Scientist: The target is a multiubiquitin domain-containing protein from an unclassified Mesorhizobium: MSDNEHGDKHDDKHDDNFEFYIDGTLYTTDQHHLTGLQIKTIGQVQGNFLLYEEAEGDKPDMAVSDGQTVTFNRGHVRHFFSVPPATFGWN

The starting binder is an antibody Fv: VH: EVQLVESGGGLVQPGGSLRLSCAASGFTSRSSFRHWVRQAPGKGLEWVASIVPGAGVAYYADSVKGRFTISADTSKNTAYLQMNSLRAEDTAVYYCARSARRGGGGLSLDFDYWGQGTLVTVSS VL: DIQMTQSPSSLSASVGDRVTITCRASQDIGNYLAWYQQKPGKAPKLLIYSASSLQSGVPSRFSGSRSGTDFTLTISSLQPEDFATYYCQQSNYGFVNITFGQGTKVEIK

The two are predicted to dock like this:
């Protein structure tokens, strides 16, 4: 009787899962918002590493600071990667 | 399939400059490291510099800091090494190499593909 | 500043021999160790990554192992195409500082 897509109980986790990649590994979250630091923690990325999100086309990849909020949308898989701190003279 | 092709080597006097190029084909990952590794005649391998092309983040060996600059042009899938203030001890075959991302949250920098190398000779 | 001490510097062996080459790191590097083969006039070729993982297309007679800061490359039965120089290489996962061992030349006896 309640076998439609709305028939599940109140904590319908299927509707809240978002997918993203960190360094080529797939992760999921039930959180609509994560900070850059939370993303790094999920991916076991060292705290001193810098997080970047891959851009499309010719646009540069963009840094995601530890305090920056990332909003996840259904159907849009985000792609992140991490890098060690740069050598002097460039960040 | 995957290819890295170096160019720009040659003979240069001490104190001179030279720019090496590494054209890549068969892959376009913006997050894959590009590297320069050199080998002096009859000697072992020495890492020189690395870059993550999409982010533009660069890394240098102590022996070349302040003299060499690594850069990348993602539209051409090409990395560069600008070498200034060249010295006799910079004489080597310069290889371009890459590292793939292997996952797992850590950083492993193994060089899974290498170019053929380009010779730089610094001599009076 | 991590140094890789590779031994021996050279060895002579016959086809069919078991060959072992070692590298010692000056500090803990985890499993962030690779092995390369280089023939004269050619670029190095990756054999082993992450201390013990065999690179695609590399024959199974090559293997790598770790005990603490000591790393070993083993060729179980040496073949004619295996006469080459071998290098170990570390990558420090805390920051980018890459170093190679000095190399081991494997020559025909």

Where do they meet?

Colleague: Around target strand residues Y52, F81 and V83, the P84–T87 loop, and loops bearing acidic D23 and D61. HC and LC mark the binder's heavy and light chains, each numbered sequentially. All structures and binding effects here are computed, with no experimental test.

Scientist: What happens with HC A55R and HC A58Y?

Colleague: In CDR-H2, HC A55 rests against target Y52 and F81, while HC A58 grazes target A86 and T87. The mutant ranks far lower than the parent sequence, meaning the best design so far. No reliable pose emerges; either larger side chain might crowd the interface.

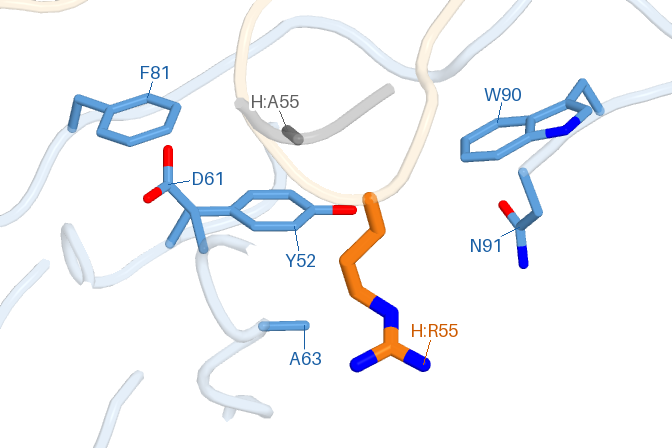
HC A55R overlaid on the parent pose near target Y52 and F81, with the old side chain gray, the new orange and target residues blue. In every panel, a dashed line is a polar contact in that particular model; the text follows the consensus of the predictions, so the two can differ.

Scientist: And HC G105L with LC G94L?

Colleague: HC G105 skims target G43–V45, and LC G94 skims target Q46, N48 and F49. This ranks lower. HC L105 settles against target Q44, but the pose shifts, suggesting that these loops accommodate the added bulk poorly.

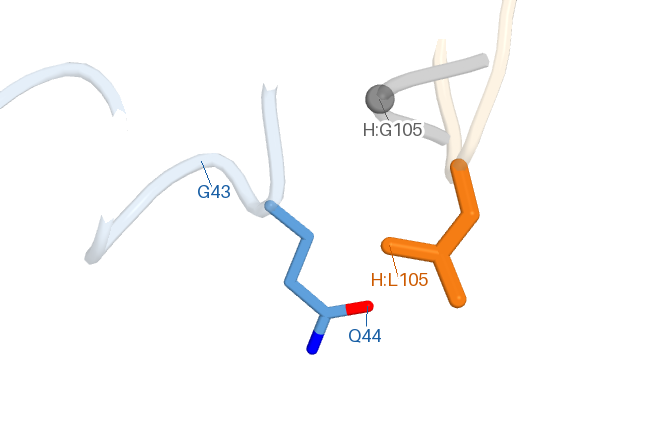
HC G105L beside target G43 and Q44.

Scientist: What about HC G56W and HC R101I?

Colleague: HC G56 has no lasting contact. HC R101, in CDR-H3, forms a salt bridge with target D23, lies against F81 and hydrogen-bonds to the S82 backbone. The pair is predicted to be very harmful, leaving the pose uncertain. Isoleucine cannot supply those polar bonds, though tryptophan may also interfere.

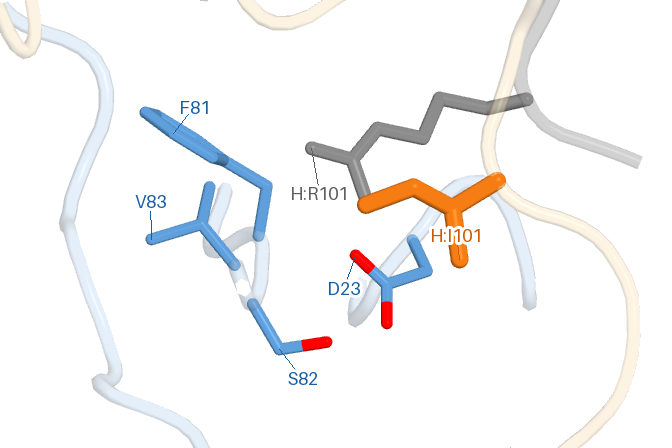
HC R101I near target D23, F81 and S82.

Scientist: HC Y59V with HC G103F?

Colleague: HC Y59 covers target P84 and A86 and hydrogen-bonds to the P84 backbone; HC G103 brushes target D23 and T25. The mutant ranks far lower, without a dependable pose. Valine lacks tyrosine's reach and hydroxyl, which may contribute.

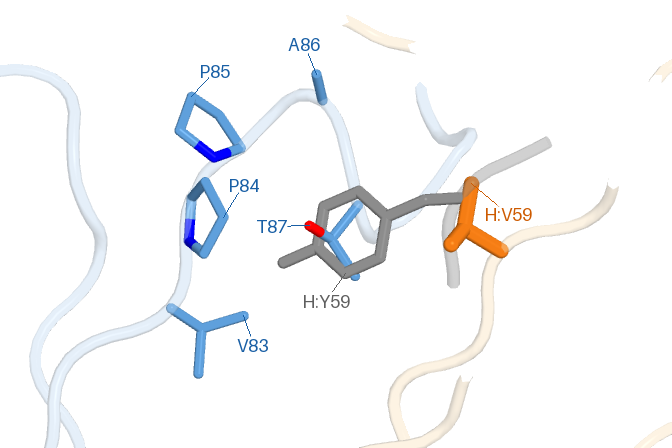
HC Y59V beside target P84 and A86.

Scientist: How do HC R30A and HC G56S fare?

Colleague: HC R30, in CDR-H1, pairs with target D61 and hydrogen-bonds to the G57 and K59 backbones; HC G56 has no steady partner. Together they rank lower. HC A30 only grazes target D61 and HC S56 adds no stable contact, so losing the charged side chain probably matters.

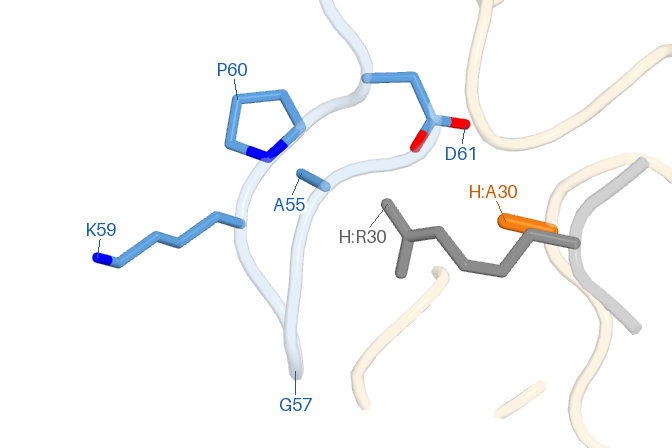
HC R30A near target G57, K59 and D61.

Scientist: Suppose we combine HC G54N and HC R101Y?

Colleague: HC G54 shares a backbone hydrogen bond with target D61, and HC R101 engages target D23, F81 and S82. That is predicted to be harmful. HC N54 adds bonds to target K59 and D61, but HC Y101 merely leans on target D23, and HC A55 loses target F81. The gains apparently cannot offset the losses, which include the salt bridge.

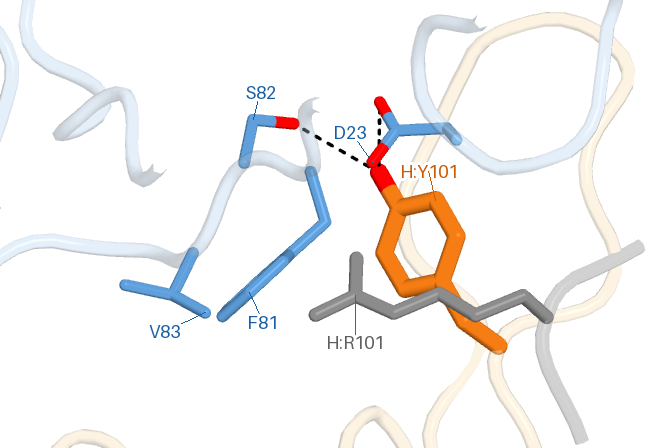
HC R101Y near target D23, F81 and S82.

Scientist: HC Y59D and LC V96I?

Colleague: Both original residues sit against target P84, with HC Y59 also bonding to its backbone. This ranks far lower and cannot be placed reliably. Aspartate plausibly suits that nonpolar patch poorly, although the replacements are not tested separately.

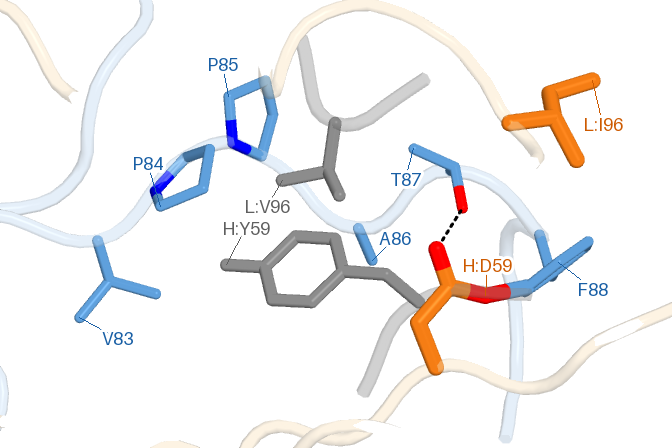
HC Y59D and LC V96I around target P84 and A86.

Scientist: What of HC G103D with HC G104W?

Colleague: Both glycines skim target T25, and HC G103 also skims target D23. The pair is predicted to be harmless, ranking about level, and the parent sequence stays. HC D103 holds no steady contact and HC W104 only brushes target Y27 and Q44, suggesting that both lie at the interface's edge.

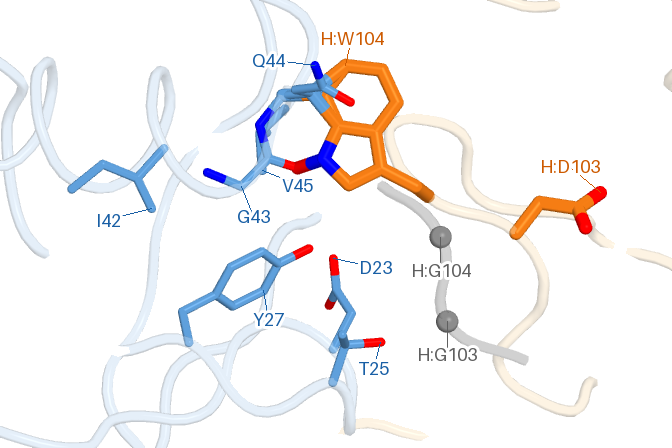
HC G103D and HC G104W near target D23, T25, Y27 and Q44.

Scientist: And HC A58T with LC Y93P?

Colleague: HC A58 grazes target A86 and T87; LC Y93, in CDR-L3, grazes target F49. The mutant ranks higher and becomes the parent sequence. LC P93 nestles against target F49, HC T58 brushes target W90, and the HC G104 backbone gains a bond to target T25. Proline against an aromatic ring may help, though either replacement could be responsible.

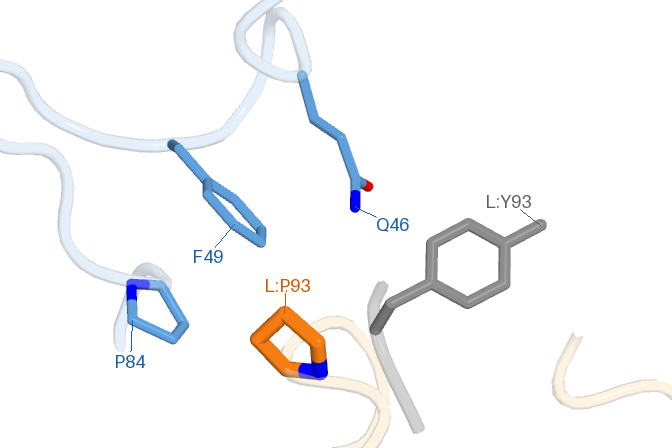
LC Y93P near target Q46, F49 and P84.

Scientist: HC A55V plus HC L107W?

Colleague: HC A55 meets target Y52 and F81; HC L107 now lightly contacts target D23, F49, S82 and P84. The prediction is very harmful, with no trustworthy pose. As with arginine earlier, HC position 55 may lack room for more than alanine.

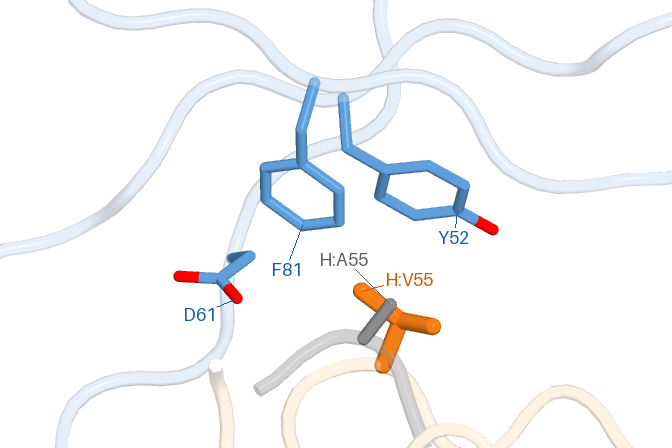
HC A55V beside target Y52 and F81.

Scientist: What about HC S31L and HC F33L?

Colleague: HC S31 hydrogen-bonds to target E54 and touches F81, while HC F33 rests on target P84. This mutant ranks far lower. HC L31 keeps target F81 but loses the bond, and HC L33 loses steady contact. Leucine seemingly substitutes poorly for the hydroxyl, the ring, or both.

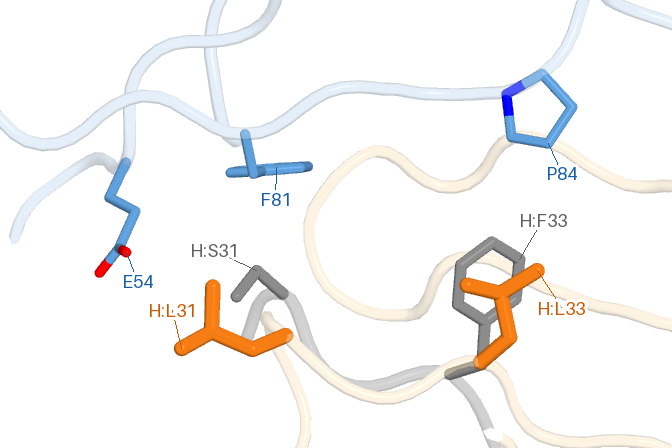
HC S31L and HC F33L near target E54, F81 and P84.

Scientist: HC R101F together with HC L107F?

Colleague: HC R101 holds target D23, F81 and S82, while HC L107 makes only glancing contacts nearby. The combination ranks far lower, its pose unresolved. Losing the positive charge beside target D23 is again a plausible cause.

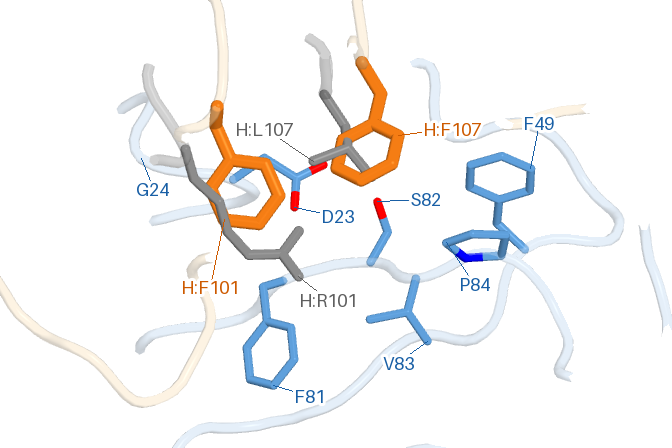
HC R101F and HC L107F near target D23, F49 and F81.

Scientist: How about HC R30K with LC G94S?

Colleague: HC R30 pairs with target D61 and bonds to the G57 backbone; LC G94 brushes target F49. This is predicted to be helpful, and both replacements carry forward. HC K30 keeps the salt bridge and bonds to the target's A55, G57 and K59 backbones. LC S94 hydrogen-bonds to target Q46, and framework HC T74 and S75 reach target D58. The broader polar network probably explains the gain.

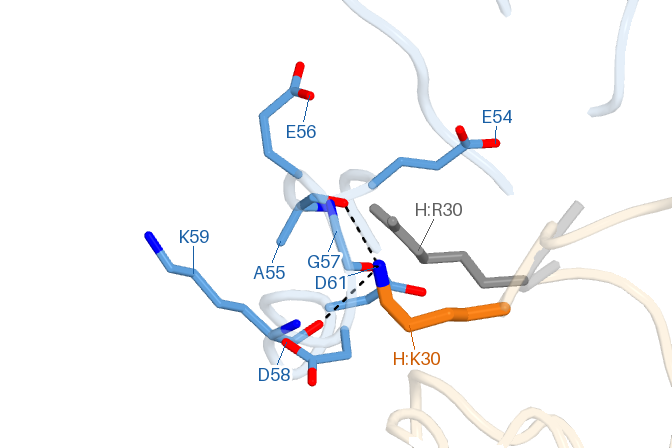
HC R30K near target A55, G57, K59 and D61.

Scientist: HC G103N and LC P93I?

Colleague: HC G103 now shares a backbone hydrogen bond with target D23, and LC P93 lies against target F49. The mutant ranks lower. LC I93 keeps target F49 and adds P84, but the backbone bonds to target D23 and T25 disappear. CDR-H3 may need glycine's flexibility to make them.

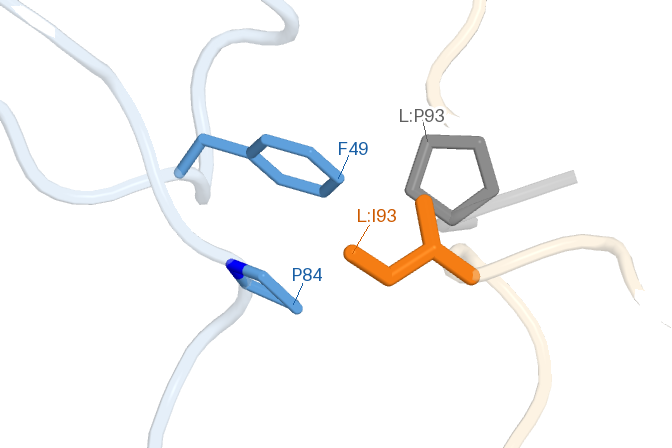
LC P93I beside target F49 and P84.

Scientist: What follows from HC V52R with HC R101Y?

Colleague: HC V52 sits on target F81 and V83; HC R101 bonds to target D23 and S82. These are predicted to be very harmful. HC R52 retains both neighbors, but HC Y101 only rests against target D23, and HC S31 loses target F81. The missing salt bridge may be compounded by placing a charge on a hydrophobic patch.

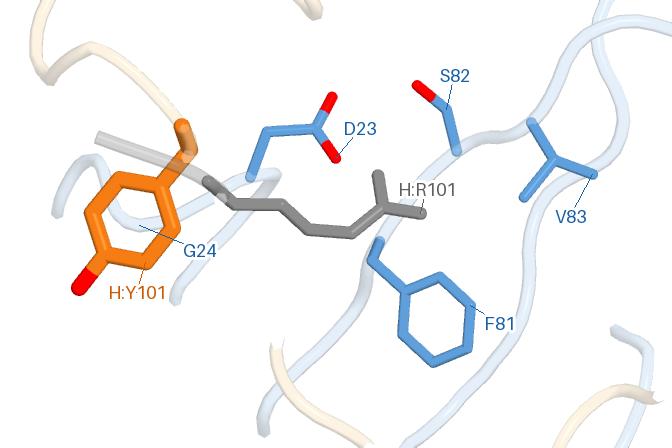
HC R101Y near target D23, G24, F81 and S82.

Scientist: And HC T58V with HC G106P?

Colleague: HC T58 skims target A86–F88, and HC G106 has no stable contact. This ranks higher, giving a new parent sequence. HC V58 forms a backbone-to-backbone hydrogen bond with target T87, while HC P106 still has no steady partner. Valine may favor an extended backbone, or proline may stiffen CDR-H3.

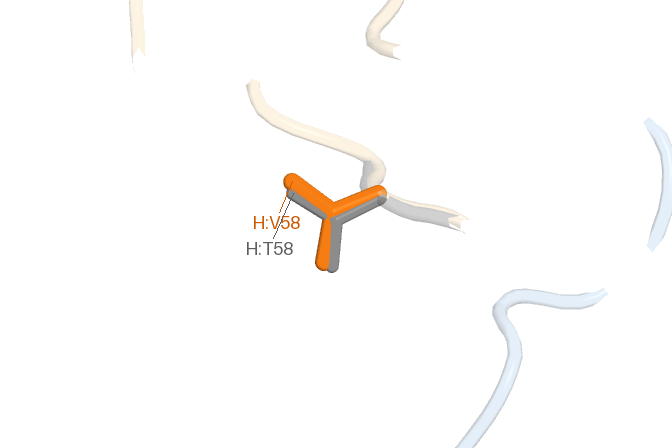
HC T58V, with no target residue close enough to draw.

Scientist: HC Y59L with HC G103Y?

Colleague: HC Y59 covers target P84 and A86 and bonds to the P84 backbone; HC G103 bonds to target D23. The mutant ranks far lower, with no convincing pose. Leucine lacks the ring and hydroxyl, and replacing glycine may also distort CDR-H3.

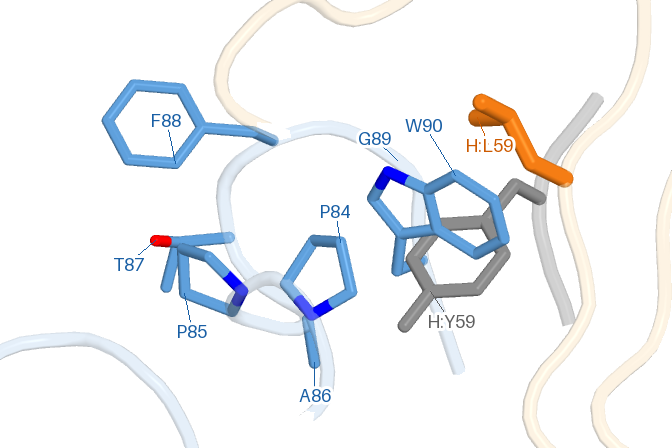
HC Y59L near target P84, A86 and T87.

Scientist: Which design comes out best overall?

Colleague: The one carrying HC R30K, A58V and G106P with LC Y93P and G94S. It has a confidently predicted interface and ranks far higher than the start: VH: EVQLVESGGGLVQPGGSLRLSCAASGFTSKSSFRHWVRQAPGKGLEWVASIVPGAGVVYYADSVKGRFTISADTSKNTAYLQMNSLRAEDTAVYYCARSARRGGGPLSLDFDYWGQGTLVTVSS VL: DIQMTQSPSSLSASVGDRVTITCRASQDIGNYLAWYQQKPGKAPKLLIYSASSLQSGVPSRFSGSRSGTDFTLTISSLQPEDFATYYCQQSNPSFVNITFGQGTKVEIK

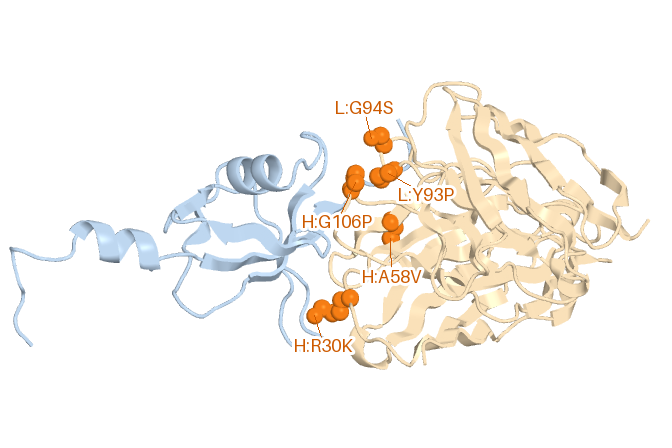
The final complex, with the target pale blue, the binder pale orange and side chains differing from the start as orange spheres.

Scientist: So what does this target want from a binder?

Colleague: The predictions favor positive charges flanking a hydrophobic center: lysine at HC 30 for target D61 and its loop, and arginine at HC 101 for target D23. Between them, compact HC V52, A55 and V57 cover target Y52, F81 and V83, while aromatic HC F33 and Y59 join LC V96 around target P84.

They also favor small hydroxyl side chains at HC 31 and LC 94 for target E54 and Q46, proline at LC 93 against target F49, and backbone hydrogen bonds from HC G54, V58, G103 and G104.

Because the replacements come in pairs, individual preferences remain inferences. Still, the predictions argue against removing either positive charge, enlarging HC A55, replacing HC Y59, or trading hydrogen bonds for hydrophobic bulk.